User: The target is a phosphoesterase from Bacillota. Its site is made mostly of loops, mixing aromatic and aliphatic side chains with polar and charged ones.

Target sequence: MKIGVMSDSHGNLKAVKQAVEEMGPVDVIIHLGDYVEDALYLRTITNAPVHILKGNLDSFADQGSMSLETTLGGFRVFACHGHKHGVKNDLHHLYYAGLEKSAQVILYGHTHHAYIEDDGQVLLMNPGSVGAPRLDDPASYGLITIEKGEIEAKIIPLWND

Starting minibinder, 86 residues: SMKLKNIIKEYAKELLKKGFIKDEKIAEEAVGEAAELAAAKYDLSDSKKFAEQLVRAVIEILDEDYEDEEVKEMFNIAESLVEKYN

Backbone model:
């Protein structure tokens, strides 16, 4: 099973399209918010189901969810944008929220900083910003692969050439 | 445009009054820049989309963390002002 993860596209539809083309066929895509309308566009350019989360700049939007709880490839997934869990300060509140939901995978965005942490109990990932990277970082998305009960997560940079 | 200038002035005043921005000069400059960015994308007759881009640009220029309810209130004020001048 392959899971595409992207966040913080901030209206950069060209970057969203590039990420979809480079990731290739996936079973599901999770867009972690900012902006919801970018994820709606994503649905028009892929055959994969798209889960849409609301970021801090989507609070007025009618579509998207504040959080996602689902099971993918036998792994419990908790996903949110992260702004309601103080992720710019530290990850403790987010980690606790995921543990309370028995999550084995926690996905977040908001910081525009790609990050993976695996403590053997929880795989935690921020895919970075697909559309508005920090000055010294490339734009990026995440890819999660589940094969024979094993899970692997990677950050995939978008190179603009 | 006179409509855009009136929106900028009134929105900055409302954001100061509500305490979303503390400094009057910062409010006028941030809202002014945000309004030009929104006008580059949307006409004032598309009041919802204009207001969405206006509030997003204000928050991004200020680089502030607002609660979801505050962002929603900032949007509702912006949409009402844009509609007033339509």
């Amino acid at each position: 099973m392959k899971i595409g993860v992207m966040s913080d596209s901030h209206g950069n539809l060209k970057a969203v399209k590039q990420a979809v083309e480079e990731m290739g066929p996936v079973d599901v895509i999770i867009h972690l918010g900012d902006y919801v309308e970018d994820a709606l566009y994503l649905r028009t350019i892929t055959n994969a189901p798209v889960h849409i989360l609301k970021g801090n700049l989507d609070s007025f939007a009618d579509q998207g969810s504040m959080s996602l709880e689902t099971t993918l490839g036998g792994f419990r997934v908790f996903a949110c944008h992260g702004h309601k869990h103080g992720v710019k300060n530290d990850l403790h509140h987010l980690y606790y929220a995921g543990l309370e939901k028995s999550a084995q995978v926690i996905l977040y965005g908001h910081t525009h900083h790609a990050y993976i942490e695996d403590d053997g109990q929880v795989l935690l990932m921020n895919p970075g910003s697909v559309g508005a990277p920090r000055l010294d970082d490339p734009a990026s998305y995440g890819l999660i692969t589940i094969e024979k009960g094993e899970i692997e997560a990677k950050i995939i940079p978008l190179w603009n050439d | 445009s006179m409509k855009l200038k009136n929106i900028i002035k009134e929105y900055a005043k409302e954001l100061l009054k509500k305490g979303f921005i503390k400094d009057e000069k910062i409010a006028e400059e941030a809202v002014g820049e945000a309004a030009e960015l929104a006008a580059a994308k949307y006409d004032l007759s598309d009041s919802k989309k204009f207001a969405e881009q206006l509030v997003r640009a204000v928050i991004e220029i200020l680089d502030e963390d607002y609660e979801d309810e505050e962002v929603k209130e900032m949007f509702n004020i912006a949409e009402s002002l844009v509609e007033k001048y339509n």

How do they meet?

Advisor: The binder uses helices 3 and 4 and the loop between them. Every structure and binding outcome here is a computational prediction, not a measurement.

User: On binder helix 3, Arg56 lies against target Tyr35 and Phe60, forms salt bridges with Glu37 and Asp58, and hydrogen-bonds to the Leu57 backbone. What does Arg56 to Tyr do?

Advisor: The variant is predicted to bind much more weakly, so the start remains the reference, the best design so far. No reliable pose emerges. Tyrosine probably cannot replace a positive charge shared between acidic target residues.

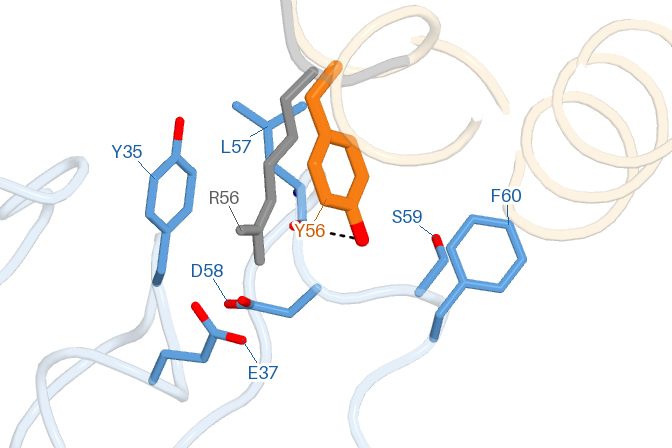
Arg56 to Tyr, with the old side chain gray, the new one orange, and target residues including Tyr35, Glu37, Asp58 and Phe60 blue. The close-ups each come from a single predicted structure, whose polar contacts are dashed; the description keeps to bonds found in a majority of the models.

User: What about Lys48 to Arg with Ala57 to Lys, both on helix 3? Lys48 pairs with target Asp62, while Ala57 has no stable contact.

Advisor: This is a predicted gain, and both mutations enter the reference. Arg48 keeps the salt bridge and adds a hydrogen bond to the target's Phe60 backbone, while Lys57 grazes target Tyr35. Arginine's additional hydrogen-bond donors may help, but neither mutation is tested alone.

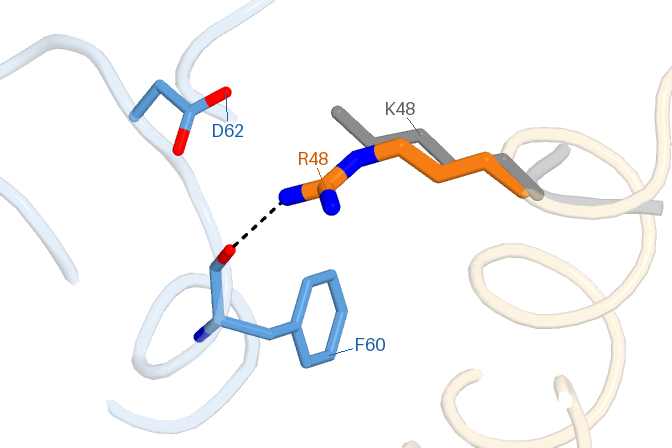
Lys48 to Arg beside target Phe60 and Asp62.

User: Suppose that new Arg48 goes to Ala, together with Glu60 to Ile. Glu60, on helix 3, hydrogen-bonds to target His10 and Tyr35 and rests against Leu57.

Advisor: By the model, this variant is less likely to bind. Ala48 has no lasting contact, Ile60 keeps only the Leu57 packing, and binder Val55 leaves target Phe60. Losing polar bonds at both mutated positions is a plausible cause.

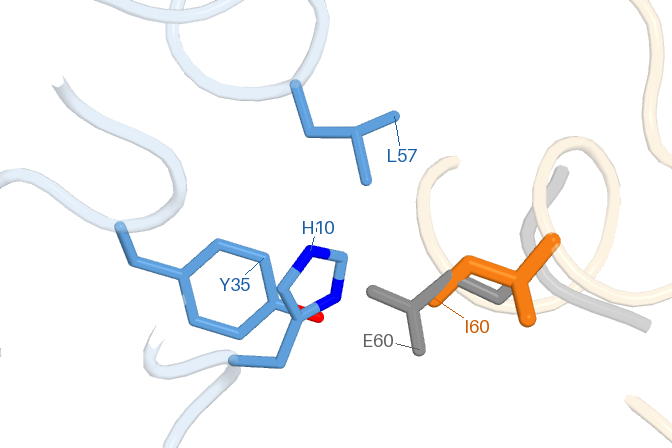
Glu60 to Ile near target His10, Tyr35 and Leu57.

User: And Glu60 to Arg with Val55 to Ile? In the reference, Glu60 has those same bonds, and Val55 on helix 3 touches target Phe60.

Advisor: The pair is predicted to bind more weakly. Ile55 still meets Phe60, and Arg60 lies against target His10 and Leu57 without glutamate's hydrogen bonds. Their loss may outweigh a new salt bridge from binder Asp63 to target Lys88.

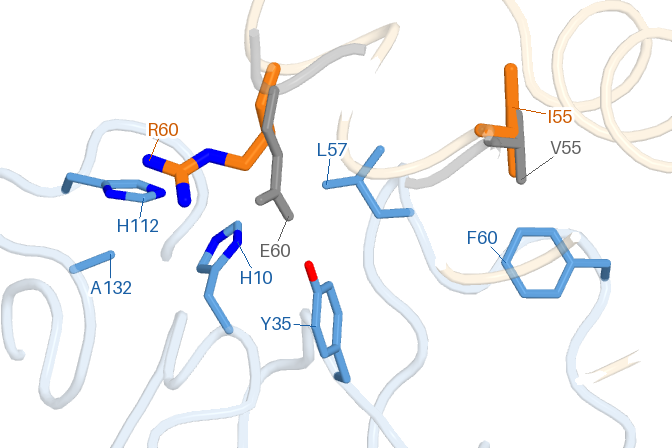
Glu60 to Arg and Val55 to Ile, with target His10, Tyr35, Leu57 and Phe60.

User: Helix 3's Glu52 also touches target Phe60, but sits near the negative charge of target Glu37. How does Glu52 to Asp fare with Val55 to Leu?

Advisor: It gives a predicted loss. Neither new side chain packs against Phe60, Asp52 is still near Glu37, and binder Arg48 loses its bonds. The variant seems to give up packing without relieving the repulsion.

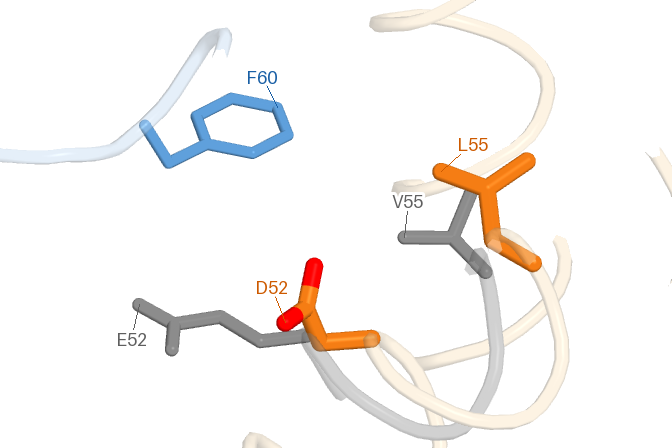
Glu52 to Asp and Val55 to Leu beside target Phe60.

User: What if that Glu52 goes to Tyr, along with Lys72 to Trp? Lys72, on helix 4, leans on target Ser59.

Advisor: Weaker binding is predicted, and the reference stays. Both rings meet target Phe60, and Tyr52 hydrogen-bonds to the target's Leu57 backbone. However, binder Arg48 loses its bonds and Val55 its packing, so the bulky newcomers may displace useful neighbours.

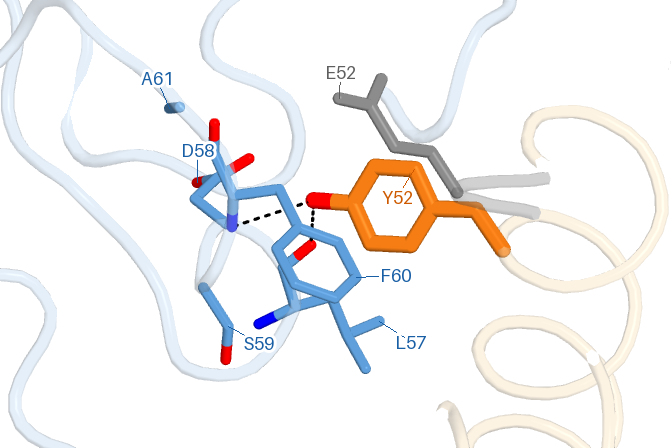
Glu52 to Tyr along the target loop from Leu57 to Ala61.

User: Neither Gln53 on helix 3 nor Glu79 on helix 4 contacts the target consistently. What happens with Gln53 to Leu and Glu79 to Leu?

Advisor: The variant is predicted to bind more tightly and becomes the reference. Leu53 brushes target Tyr35, and Leu79 stays off the interface. Binder Glu60 gains packing against Tyr35, while Arg48 loses its salt bridge. These small shifts do not clearly explain the gain.

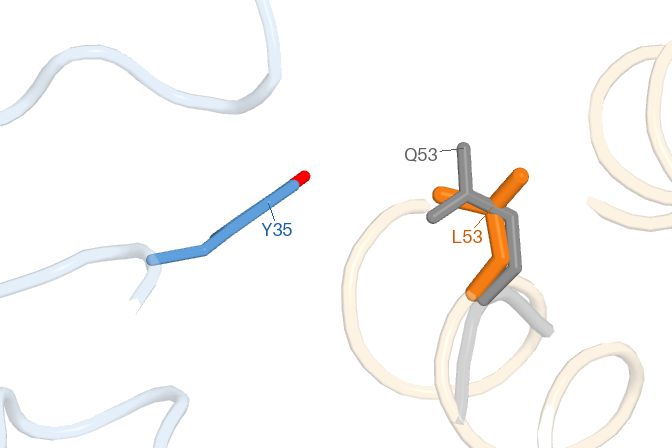
Gln53 to Leu next to target Tyr35.

User: How about Glu28 to Lys, on helix 2, where the glutamate has no regular target partner?

Advisor: Predicted binding is essentially unchanged, and the mutation is not kept. Lys28 finds no partner either, which probably explains why reversing the charge matters so little.

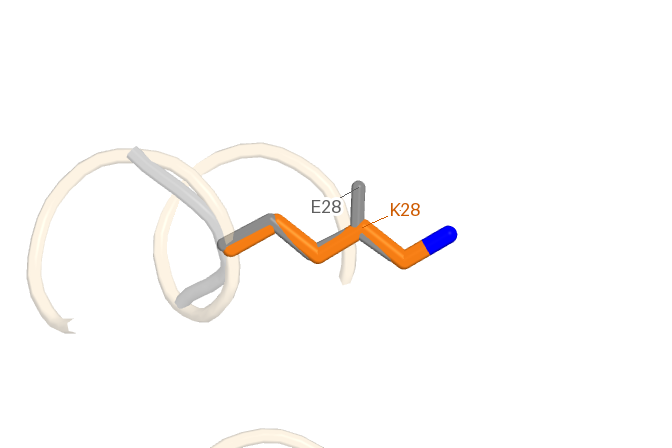
Glu28 to Lys, with no target residue near enough to draw.

User: What does Lys72 to Thr do, where the lysine rests against target Ser59?

Advisor: It makes the design more likely to bind, by the model, and Thr72 joins the reference. It forms hydrogen bonds with Ser59, including through backbone. A short hydroxyl-bearing side chain appears to suit this serine better than a long, flexible lysine.

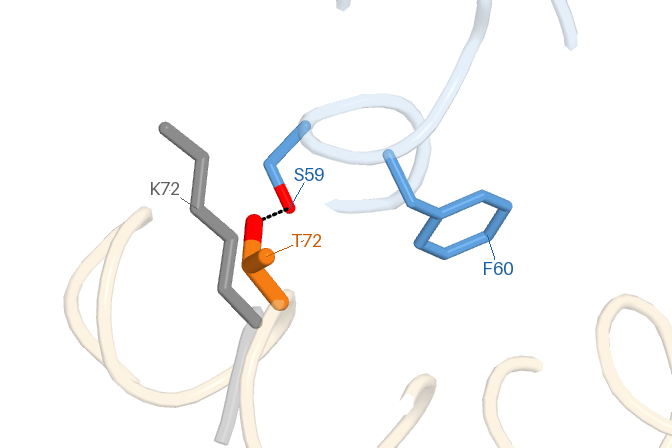
Lys72 to Thr with target Ser59 and Phe60.

User: Consider Leu53 to Tyr with Glu60 to Asp. Leu53 skims target Tyr35, while Glu60 bonds to target His10 and Tyr35 and packs against both and Leu57.

Advisor: The predicted loss is large. Neither new residue holds a target contact. Aspartate keeps the charge but is a carbon shorter, suggesting that reach matters, although Tyr53 may share the blame.

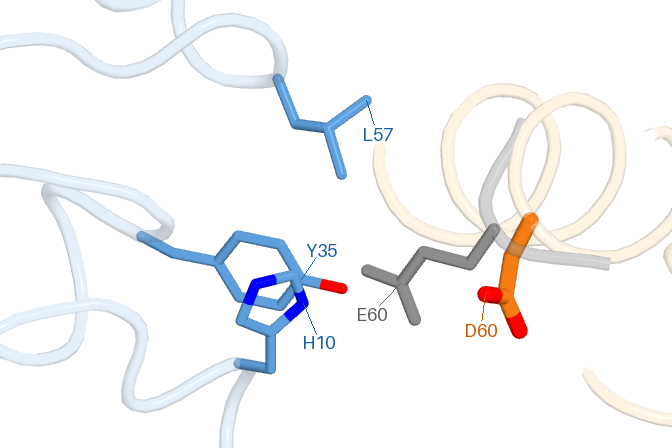
Glu60 to Asp near target His10, Tyr35 and Leu57.

User: What about Arg56 to Val with Glu60 to Leu? These replace the binder's partners for target Glu37 and Asp58, and for His10 and Tyr35.

Advisor: This variant is far less likely to bind, by the model. The binder shifts, with both new residues against target Leu57 and Val56 also against Phe60. New bonds from binder Asp63 and Asp65 apparently cannot make up for the polar network that hydrocarbon side chains give up.

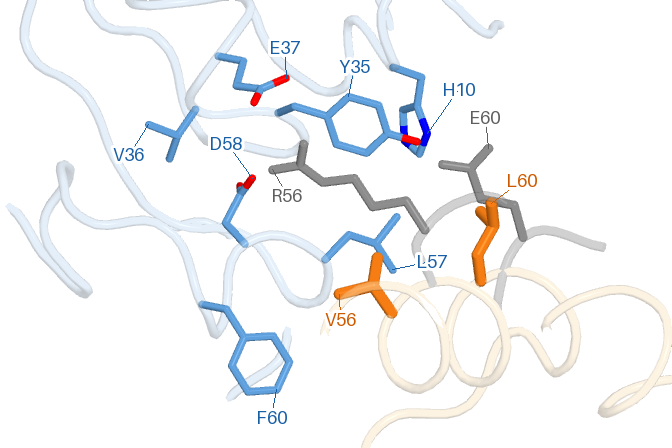
Arg56 to Val and Glu60 to Leu among target His10, Tyr35, Glu37, Leu57, Asp58 and Phe60.

User: Val71 on helix 4 sits against target Phe60. What follows from Val71 to Ile?

Advisor: Binding is predicted to be much weaker. Ile71 still touches Phe60, but binder Asp68 and Thr72 lose their backbone hydrogen bonds with target Ser59, and Asp68 loses its bond to target His83. The extra carbon may wedge helix 4 away from these partners.

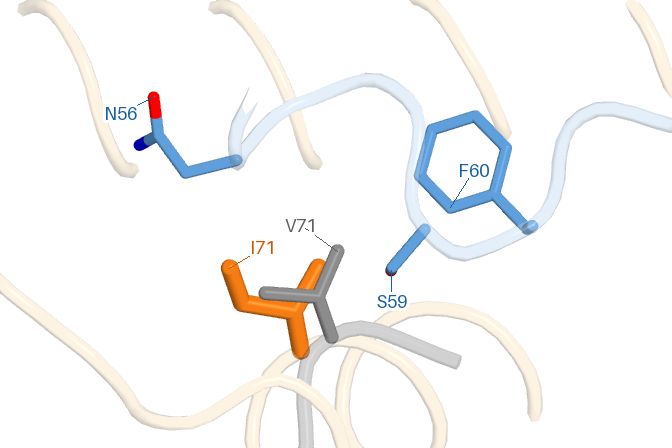
Val71 to Ile beside target Asn56, Ser59 and Phe60.

User: And Arg56 to Phe alone, replacing the arginine that bridges target Glu37 and Asp58?

Advisor: That brings a large predicted loss. Phe56 lies against target Leu57 and Phe60 in a shifted pose, without the salt bridges or backbone hydrogen bond. Together with the tyrosine and valine variants, this suggests that packing cannot substitute for arginine's polar contacts.

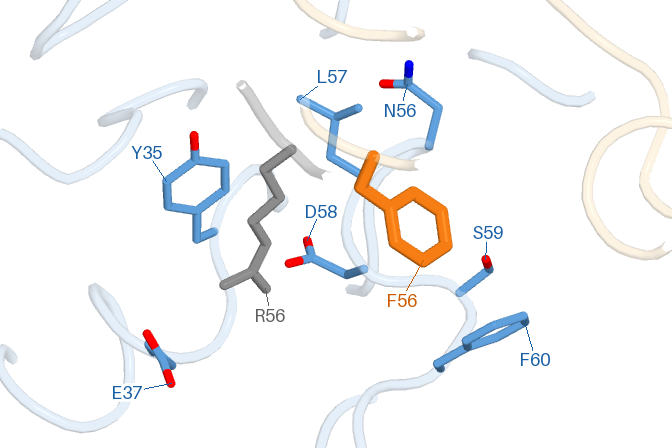
Arg56 to Phe among target Tyr35, Glu37, Leu57, Asp58 and Phe60.

User: What of Glu52 to Asn with Ile59 to Trp? Glu52 lies on target Phe60 near Glu37, and Ile59, also on helix 3, touches target Leu57.

Advisor: The model makes this variant much less likely to bind. Asn52 only grazes Leu57, while Trp59 meets both Leu57 and target His10. Binder Val55 and Glu60 lose packing, and Asp68 loses its backbone bond to target Ser59. Crowding by tryptophan and reduced cover on Phe60 could both contribute.

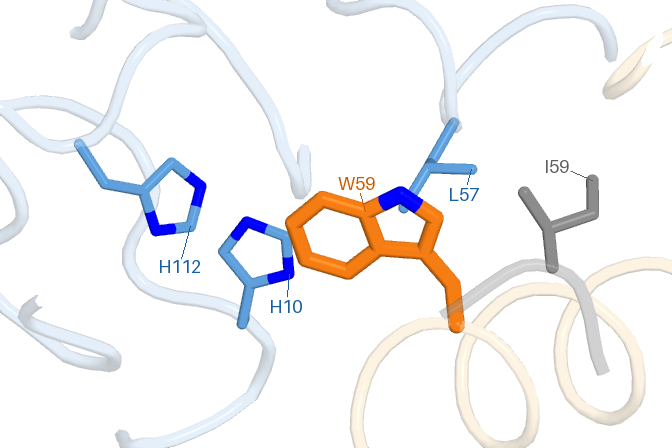
Ile59 to Trp with target His10, Leu57 and His112.

User: How do Glu52 to Met and Val55 to Met fare, where both old residues touch target Phe60?

Advisor: The variant is expected to bind far more weakly. Both methionines keep that contact and the like-charge pairing disappears, but binder Asp68 and Thr72 lose their backbone bonds to target Ser59. Altered packing around Phe60 may unsettle helix 4.

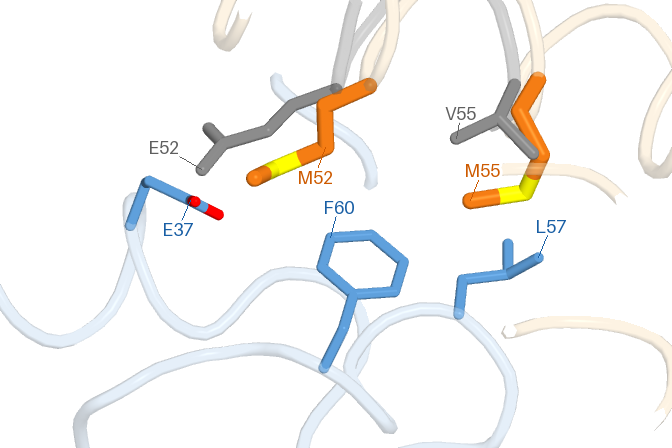
Glu52 to Met and Val55 to Met near target Glu37, Leu57 and Phe60.

User: Which design comes out best overall?

Advisor: It is the reference carrying Lys48 to Arg, Gln53 to Leu, Ala57 to Lys, Lys72 to Thr and Glu79 to Leu. It is predicted to bind much more tightly than the start, with a confidently modelled interface in which Arg48 again pairs with target Asp62.

Final sequence: SMKLKNIIKEYAKELLKKGFIKDEKIAEEAVGEAAELAAAKYDLSDSRKFAELLVRKVIEILDEDYEDEEVTEMFNIALSLVEKYN

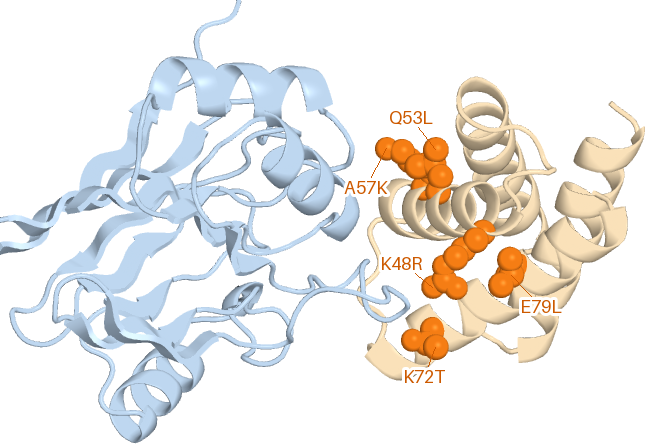
The whole final complex, with the target pale blue, the binder pale orange, and side chains that differ from the start as orange spheres.

User: What does this target want from a binder?

Advisor: The predictions favor polar side chains with suitable charge and reach. On helix 3, that means arginine at 56 for target Glu37 and Asp58, glutamate at 60 for target His10 and Tyr35, and probably arginine at 48 for target Asp62 and the Phe60 backbone. On helix 4, threonine at 72 suits target Ser59. Binder Asp68 engages target Ser59, His83 and Lys84, and binder Asp65 pairs with target Lys88, though neither aspartate is varied.

They also favor close, uncrowded packing, with binder Ile59 against target Leu57, and binder Glu52, Val55, Val71 and Phe75 around target Phe60. They argue against hydrophobic or aromatic replacements at binder position 56 and added bulk at 71. On the less direct evidence of paired mutations, they also disfavor enlarging 55 or 59, replacing Glu60, or trading away Glu52 merely to remove its unfavorable charge.